# A minibinder against acetylglutamate kinase

A histidine near the C-terminus of acetylglutamate kinase from Brachyspira hyodysenteriae sits where polar and nonpolar surfaces meet, with a ring that can both hydrogen-bond and pack. The starting design, a 63-residue minibinder, covers it and the surrounding site mainly with its second and third helices.

Target sequence: MENISNRDKALILNQALPYIQKYTGKTVVIKYGGSAMENPELKKKVMSDVALLSTVGINVIVVHGGGKDITAMLNKIGKESKFINGLRYTDSETAEVVKMVLAGKVNKDLVASLENCGGKCLGICGIDGKMFKVSKYKGDDDLGFVGDVDHVDTDLLNTIITNKYIPIVATIGCDDEGNVYNINADTAAARIAESLKAETLIYMTDTPGLLKDKDDENTLISQINIKDIDNLIKDGTISGGMIPKVKHCIDAVENGVSKVFIIDGRLCHSLLIEMFTDEGIGTMFHKD

Starting binder: MRRREPLTLEEVERRLERIRRAPTRREAIARFSELFDLIFDLPDPEDRAIFIFMLVAFTGRRR

This is the structural model for those sequences.
Amino acid sequence: MENISNRDKALILNQALPYIQKYTGKTVVIKYGGSAMENPELKKKVMSDVALLSTVGINVIVVHGGGKDITAMLNKIGKESKFINGLRYTDSETAEVVKMVLAGKVNKDLVASLENCGGKCLGICGIDGKMFKVSKYKGDDDLGFVGDVDHVDTDLLNTIITNKYIPIVATIGCDDEGNVYNINADTAAARIAESLKAETLIYMTDTPGLLKDKDDENTLISQINIKDIDNLIKDGTISGGMIPKVKHCIDAVENGVSKVFIIDGRLCHSLLIEMFTDEGIGTMFHKD
Amino acid sequence: MRRREPLTLEEVERRLERIRRAPTRREAIARFSELFDLIFDLPDPEDRAIFIFMLVAFTGRRR
């Protein structure tokens, strides 16, 4: 069972022709994390799915963090991790570890895995080409070398995509003085998707998506117009740690991303199910 | 071991009908995952893409 006959290929392509334009040349940014990144069997399947998305002509960009890998390395060198409101406090020594772990270990492990699945890819980070224009985190807490992405310069990303490579992006950047900044991966993925005017931004999470009843997966909200989000916060449907992620989704849609998804990355082939089926798997955020 | 028979238009159509008949969303997702596993058993990446296009054409005609 190694080849489809030329006759069958022709039949399929003739039937599919009106729908190929739906995907070819569209840009999809995937924020890759959670169990999908930590479980080796899921990691293989996600990398295979990414390679297949690229093969069908989608411009795929993978954006990743690596919080558990950073914590593990800090522990090995005897440095305790500190978190303030869920964000890593990042002194100068921690920033150096973040650079090495994210741009080296995690990023190149993903590059190797995707290449082994047949995906042609290139590992980069926000330092490369000064792709991220960063400033110090603007929130209320002093987090040290944690940054906000003020602007994404798309020249490097477009160059990589035009040459048919899949960019794999580690979320660090630097300022004009050479200081390295740790960047929240959800935020970085949104800013990349906005700057590229991506058709799709996908957050791979450890949740089914938004549930009307958190205890009943049958209450999954498959589509949400962003105009309705305030009501969902008021009635408690969106609460706790989901609020920041939903706010990233709203901002991305408002800033030109056509569709933003939260999907359950624990499920096999969740990317393909969301991209290629009307059923979908998670929650889609859109506007009118 | 995966299937030894060639993945054909008829087999994919049969599997898509099983997905449509799934009694729950969870079962539909599981059946999609099985179909994607069969597509990944194809050694040629171009053949994989062709069956993705078939899947899209089949679902698009049901809208």

All structures and effects here are predictions from a structural model, plausible but not verified by measurement. Each mutant is built on and compared with the working design, the best binder so far.

## Helix 2 around target H269

For the F36L mutant, the interface is predicted to bind worse. Binder F36 lies against target H269, L272 and I273, and the smaller leucine no longer reaches I273. Binder I52 also loses target V56 and F276, and binder L55 loses F276. New contacts, from binder I29, E46 and T59 to target I273, K9 and F276 respectively, apparently do not compensate, so F36 stays.

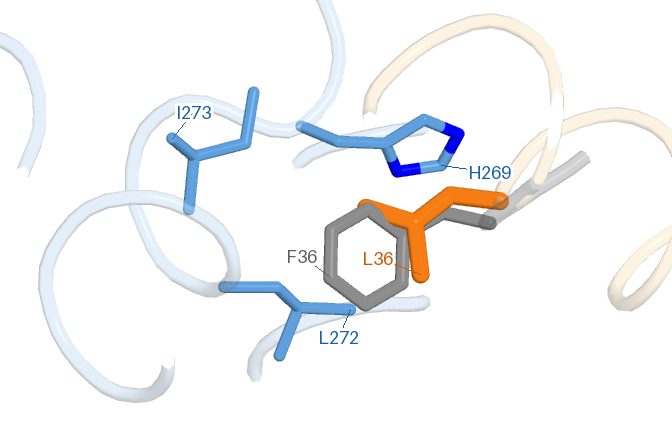
F36L beside target H269, L272 and I273, with the old side chain gray, the new one orange and target residues blue. Each close-up shows one of several predicted models, with close polar atoms joined by dashes; the text goes by what most predictions agree on, which may be fewer bonds.

D37Y yields a binder expected to grip the target far less firmly than the working design. Binder D37 forms a salt bridge with target K45 and a hydrogen bond to H269. The mutant cannot be placed reliably, but a bulky, neutral tyrosine is probably a poor replacement for that compact carboxylate.

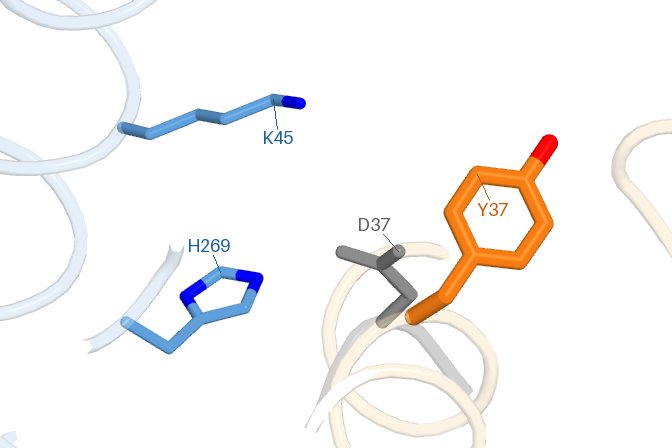
D37Y with target K45 and H269.

Grafting S33M onto the working design greatly loosens its modelled grip. Binder S33 only grazes target C268, H269 and I273. With no dependable structure for the mutant, crowding by the longer methionine is a plausible but unconfirmed cause.

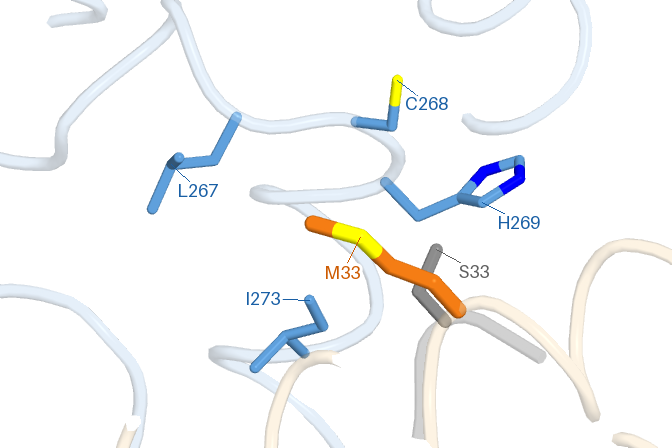
S33M with target L267, C268, H269 and I273.

If S33W is made, predicted binding is far poorer. The arrangement of this complex is also uncertain. Both a flexible chain and a rigid ring fare badly here, suggesting that serine's light contact leaves little spare room.

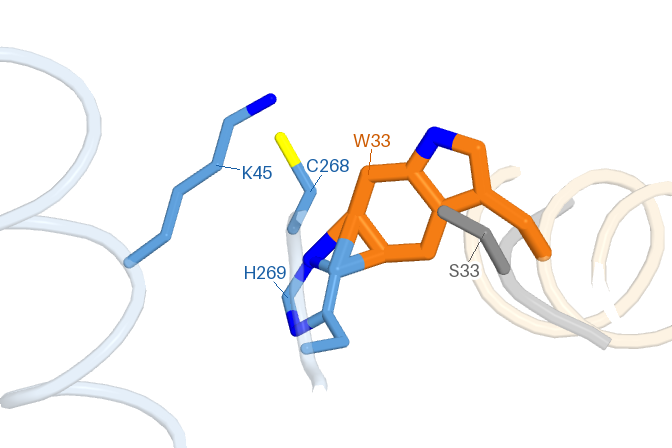
S33W with target K45, C268 and H269.

## The rim along helices 2 and 3

The R26Y mutant is predicted to lose affinity. Binder R26, early in helix 2, makes a salt bridge with target E217. Where tyrosine settles is unclear, but it has no positive charge to offer the glutamate.

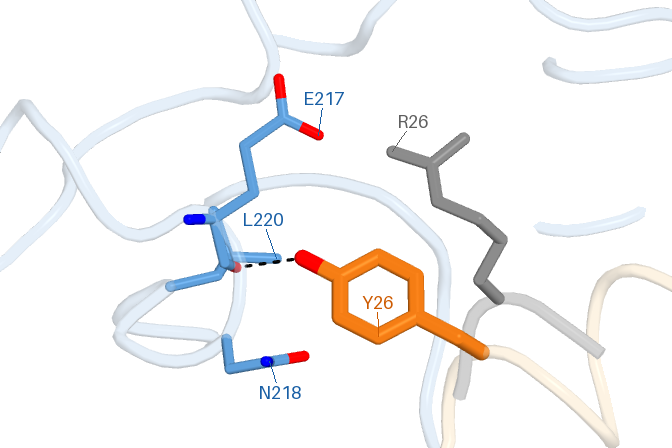
R26Y with target E217, N218 and L220.

Given D47G, the mutant is expected to fall short of the working design in binding. Binder D47, in helix 3, rests on target I4 and pairs with the charge of K9. The model leaves the new contacts unresolved, though glycine removes the side chain behind both interactions and may also loosen the helix.

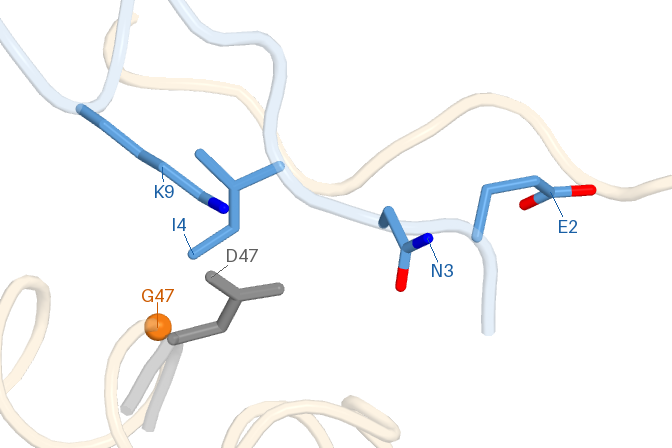
D47G with target E2, N3, I4 and K9.

With R26W, the computed interface binds worse. Tryptophan offers more surface than tyrosine, yet it too has no reliable placement. Both rings remove the charge that pairs with target E217, which could explain their shared result.

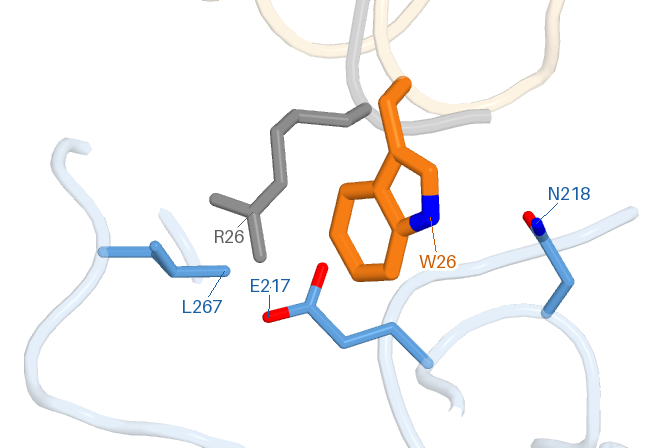
R26W with target E217, N218 and L267.

G60A yields a binder predicted to hold the target less firmly. Binder G60, late in helix 3, just brushes target Y19. Alanine adds only a methyl group and usually suits a helix, and the mutant's structure is too uncertain to explain the loss.

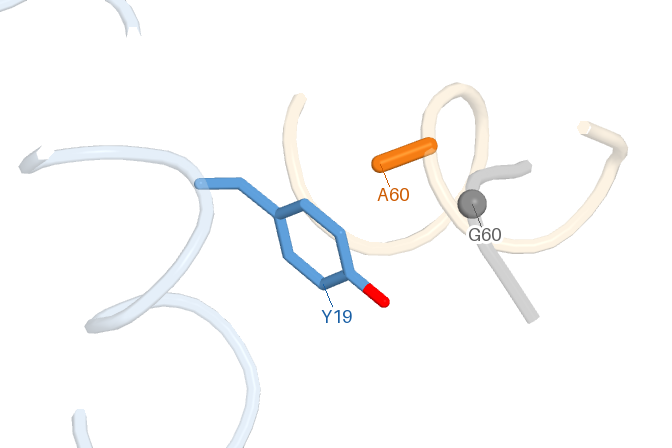
G60A with target Y19.

## Helix 2 at the target's C-terminal loop

Introducing R25H loosens the working design's predicted grip. Binder R25 hydrogen-bonds to the backbone of target G280. Histidine keeps that bond and adds packing and a hydrogen bond with target E279, while binder E46 gains a salt bridge to target K9. These added contacts do not account for the decline.

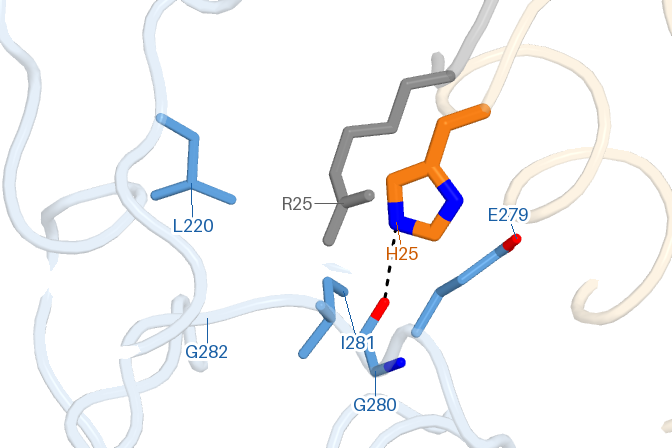
R25H with target L220, E279, G280, I281 and G282.

If R25Q is made, binding is expected to be much poorer. Glutamine could in principle donate a hydrogen bond to target G280, but no trustworthy arrangement emerges. Both replacements are shorter than arginine and lack its dependable positive charge, so reach or charge may matter beside this acidic loop.

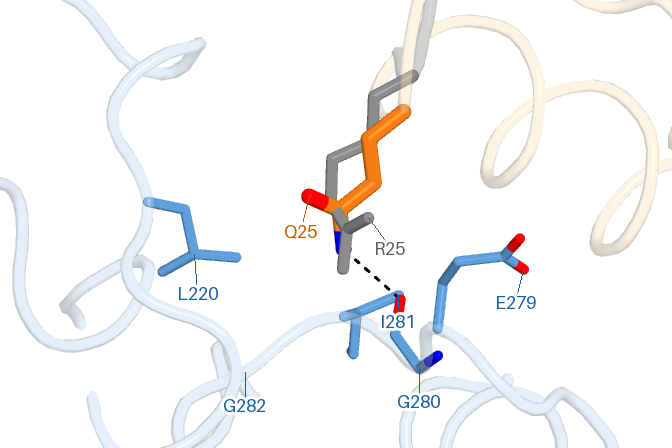
R25Q with target L220, E279, G280, I281 and G282.

## The two ends of helix 3

The G60F mutant loses affinity in the prediction. A large ring replaces the glycine that skims target Y19, and its contacts cannot be assigned with confidence. Since alanine is also unfavorable, the position may need glycine's small size or backbone freedom.

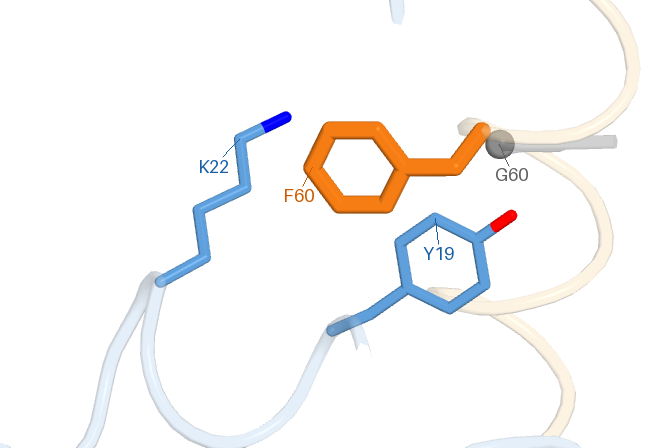
G60F laid onto the earlier design's pose, with target Y19 and K22.

Given D47T, the mutant is expected to bind far more weakly than the working design. Its bound geometry is unsettled. Like glycine, threonine removes the charge facing target K9 and is a poor helix former. Its branched side chain might also fit awkwardly beside target I4.

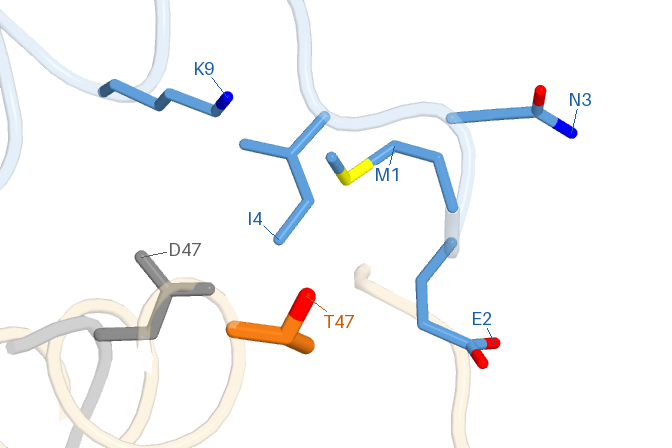
D47T with target M1, E2, N3, I4 and K9.

For R61Y, the modelled interface binds worse. Binder R61 makes only glancing contact with target Q15 and Y19, and tyrosine has no well-defined placement, so the contacts give no clear reason. The working design is still the starting sequence.

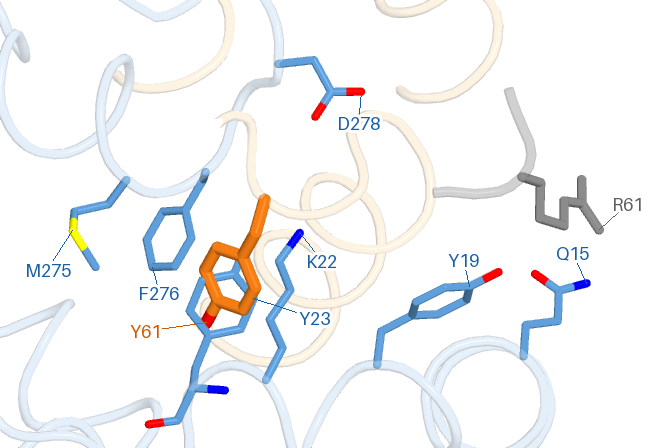
R61Y laid onto the earlier design's pose, with target residues including Q15, Y19, Y23 and F276.

## Helix 2 against target S48 and L52

F40L yields a binder predicted to grip the target far more firmly. Binder F40 lies against target S48, L52, H269 and L272, whereas leucine keeps only S48 and L52. Elsewhere, binder I29 gains target I273 and binder F36 gains target F276, while binder F32 loses I273 and binder A57 loses target Q15.

The smaller side chain, still hydrophobic, may let helix 2 settle more comfortably on the target. The same exchange is unfavorable at binder position 36, so its value seems to depend on the local fit. F40L is carried into the working design.

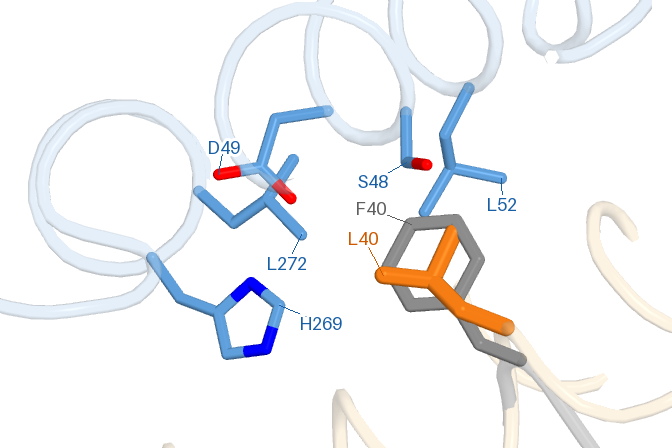
F40L with target S48, D49, L52, H269 and L272.

## Helix 3 near target Y19 and F276

Adding R61L to the working design greatly weakens its computed grip. Arginine's faint contacts with target Q15 and Y19 give way to equally faint ones with K22 and D278, charged neighbors that offer leucine little. In the binder's tail, R62 loses a salt bridge to target E279 and gains a backbone hydrogen bond with target K22, while R63 pairs with target E274. Binder I29 also loses target I273. The cost may come from this wider rearrangement, and R61 is retained.

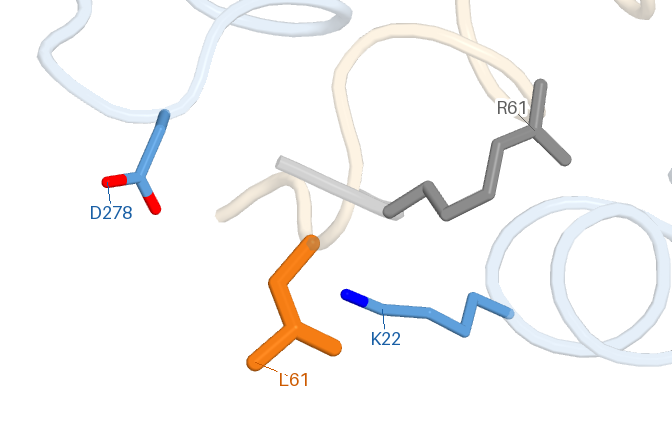
R61L with target K22 and D278, the old binder laid onto the new pose.

If L55V is made, binding is predicted to be better. Binder L55 presses against target F276, whereas the shorter valine hardly reaches it, and binder F36 loses its contact with F276 too. Lost contacts alone do not explain a gain, although less bulk may ease crowding around the target's ring. L55V joins the working design.

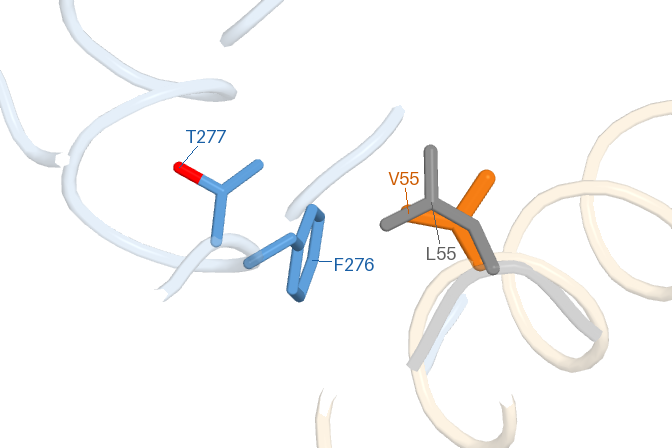
L55V with target F276 and T277.

## The whole interface

The best design overall is F40L+L55V, with a confidently modelled interface and far better predicted binding than the start.

Final binder: MRRREPLTLEEVERRLERIRRAPTRREAIARFSELFDLILDLPDPEDRAIFIFMVVAFTGRRR

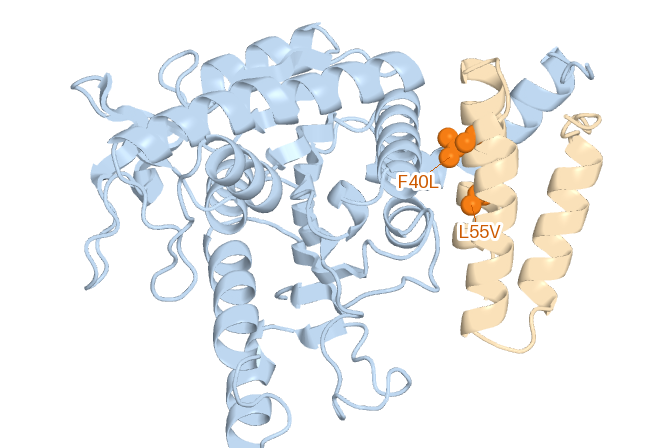
The final complex, with the target pale blue, the binder pale orange and the side chains changed by F40L+L55V as orange spheres.

The predictions favor a hydrophobic center with carefully sized side chains. On the binder, that means phenylalanine at 36 against target H269, L272 and I273, leucine at 40 against target S48 and L52, and valine at 55 near target F276. Binder I29, I50, I52, F53 and V56 extend this nonpolar surface, though no substitution tests them individually.

Around the center, they favor keeping the binder's charges: D37 for target K45 and H269, R25 for the backbone of target E279 and G280, and R61 beside target Y19. Binder R26 and D47 also outperform their tested replacements, although their starting salt bridges do not appear in the final model, where binder E46 pairs with target K9. The changes to avoid are added bulk at binder S33 or G60, leucine in place of the ring at 36, and neutral side chains at those charged positions.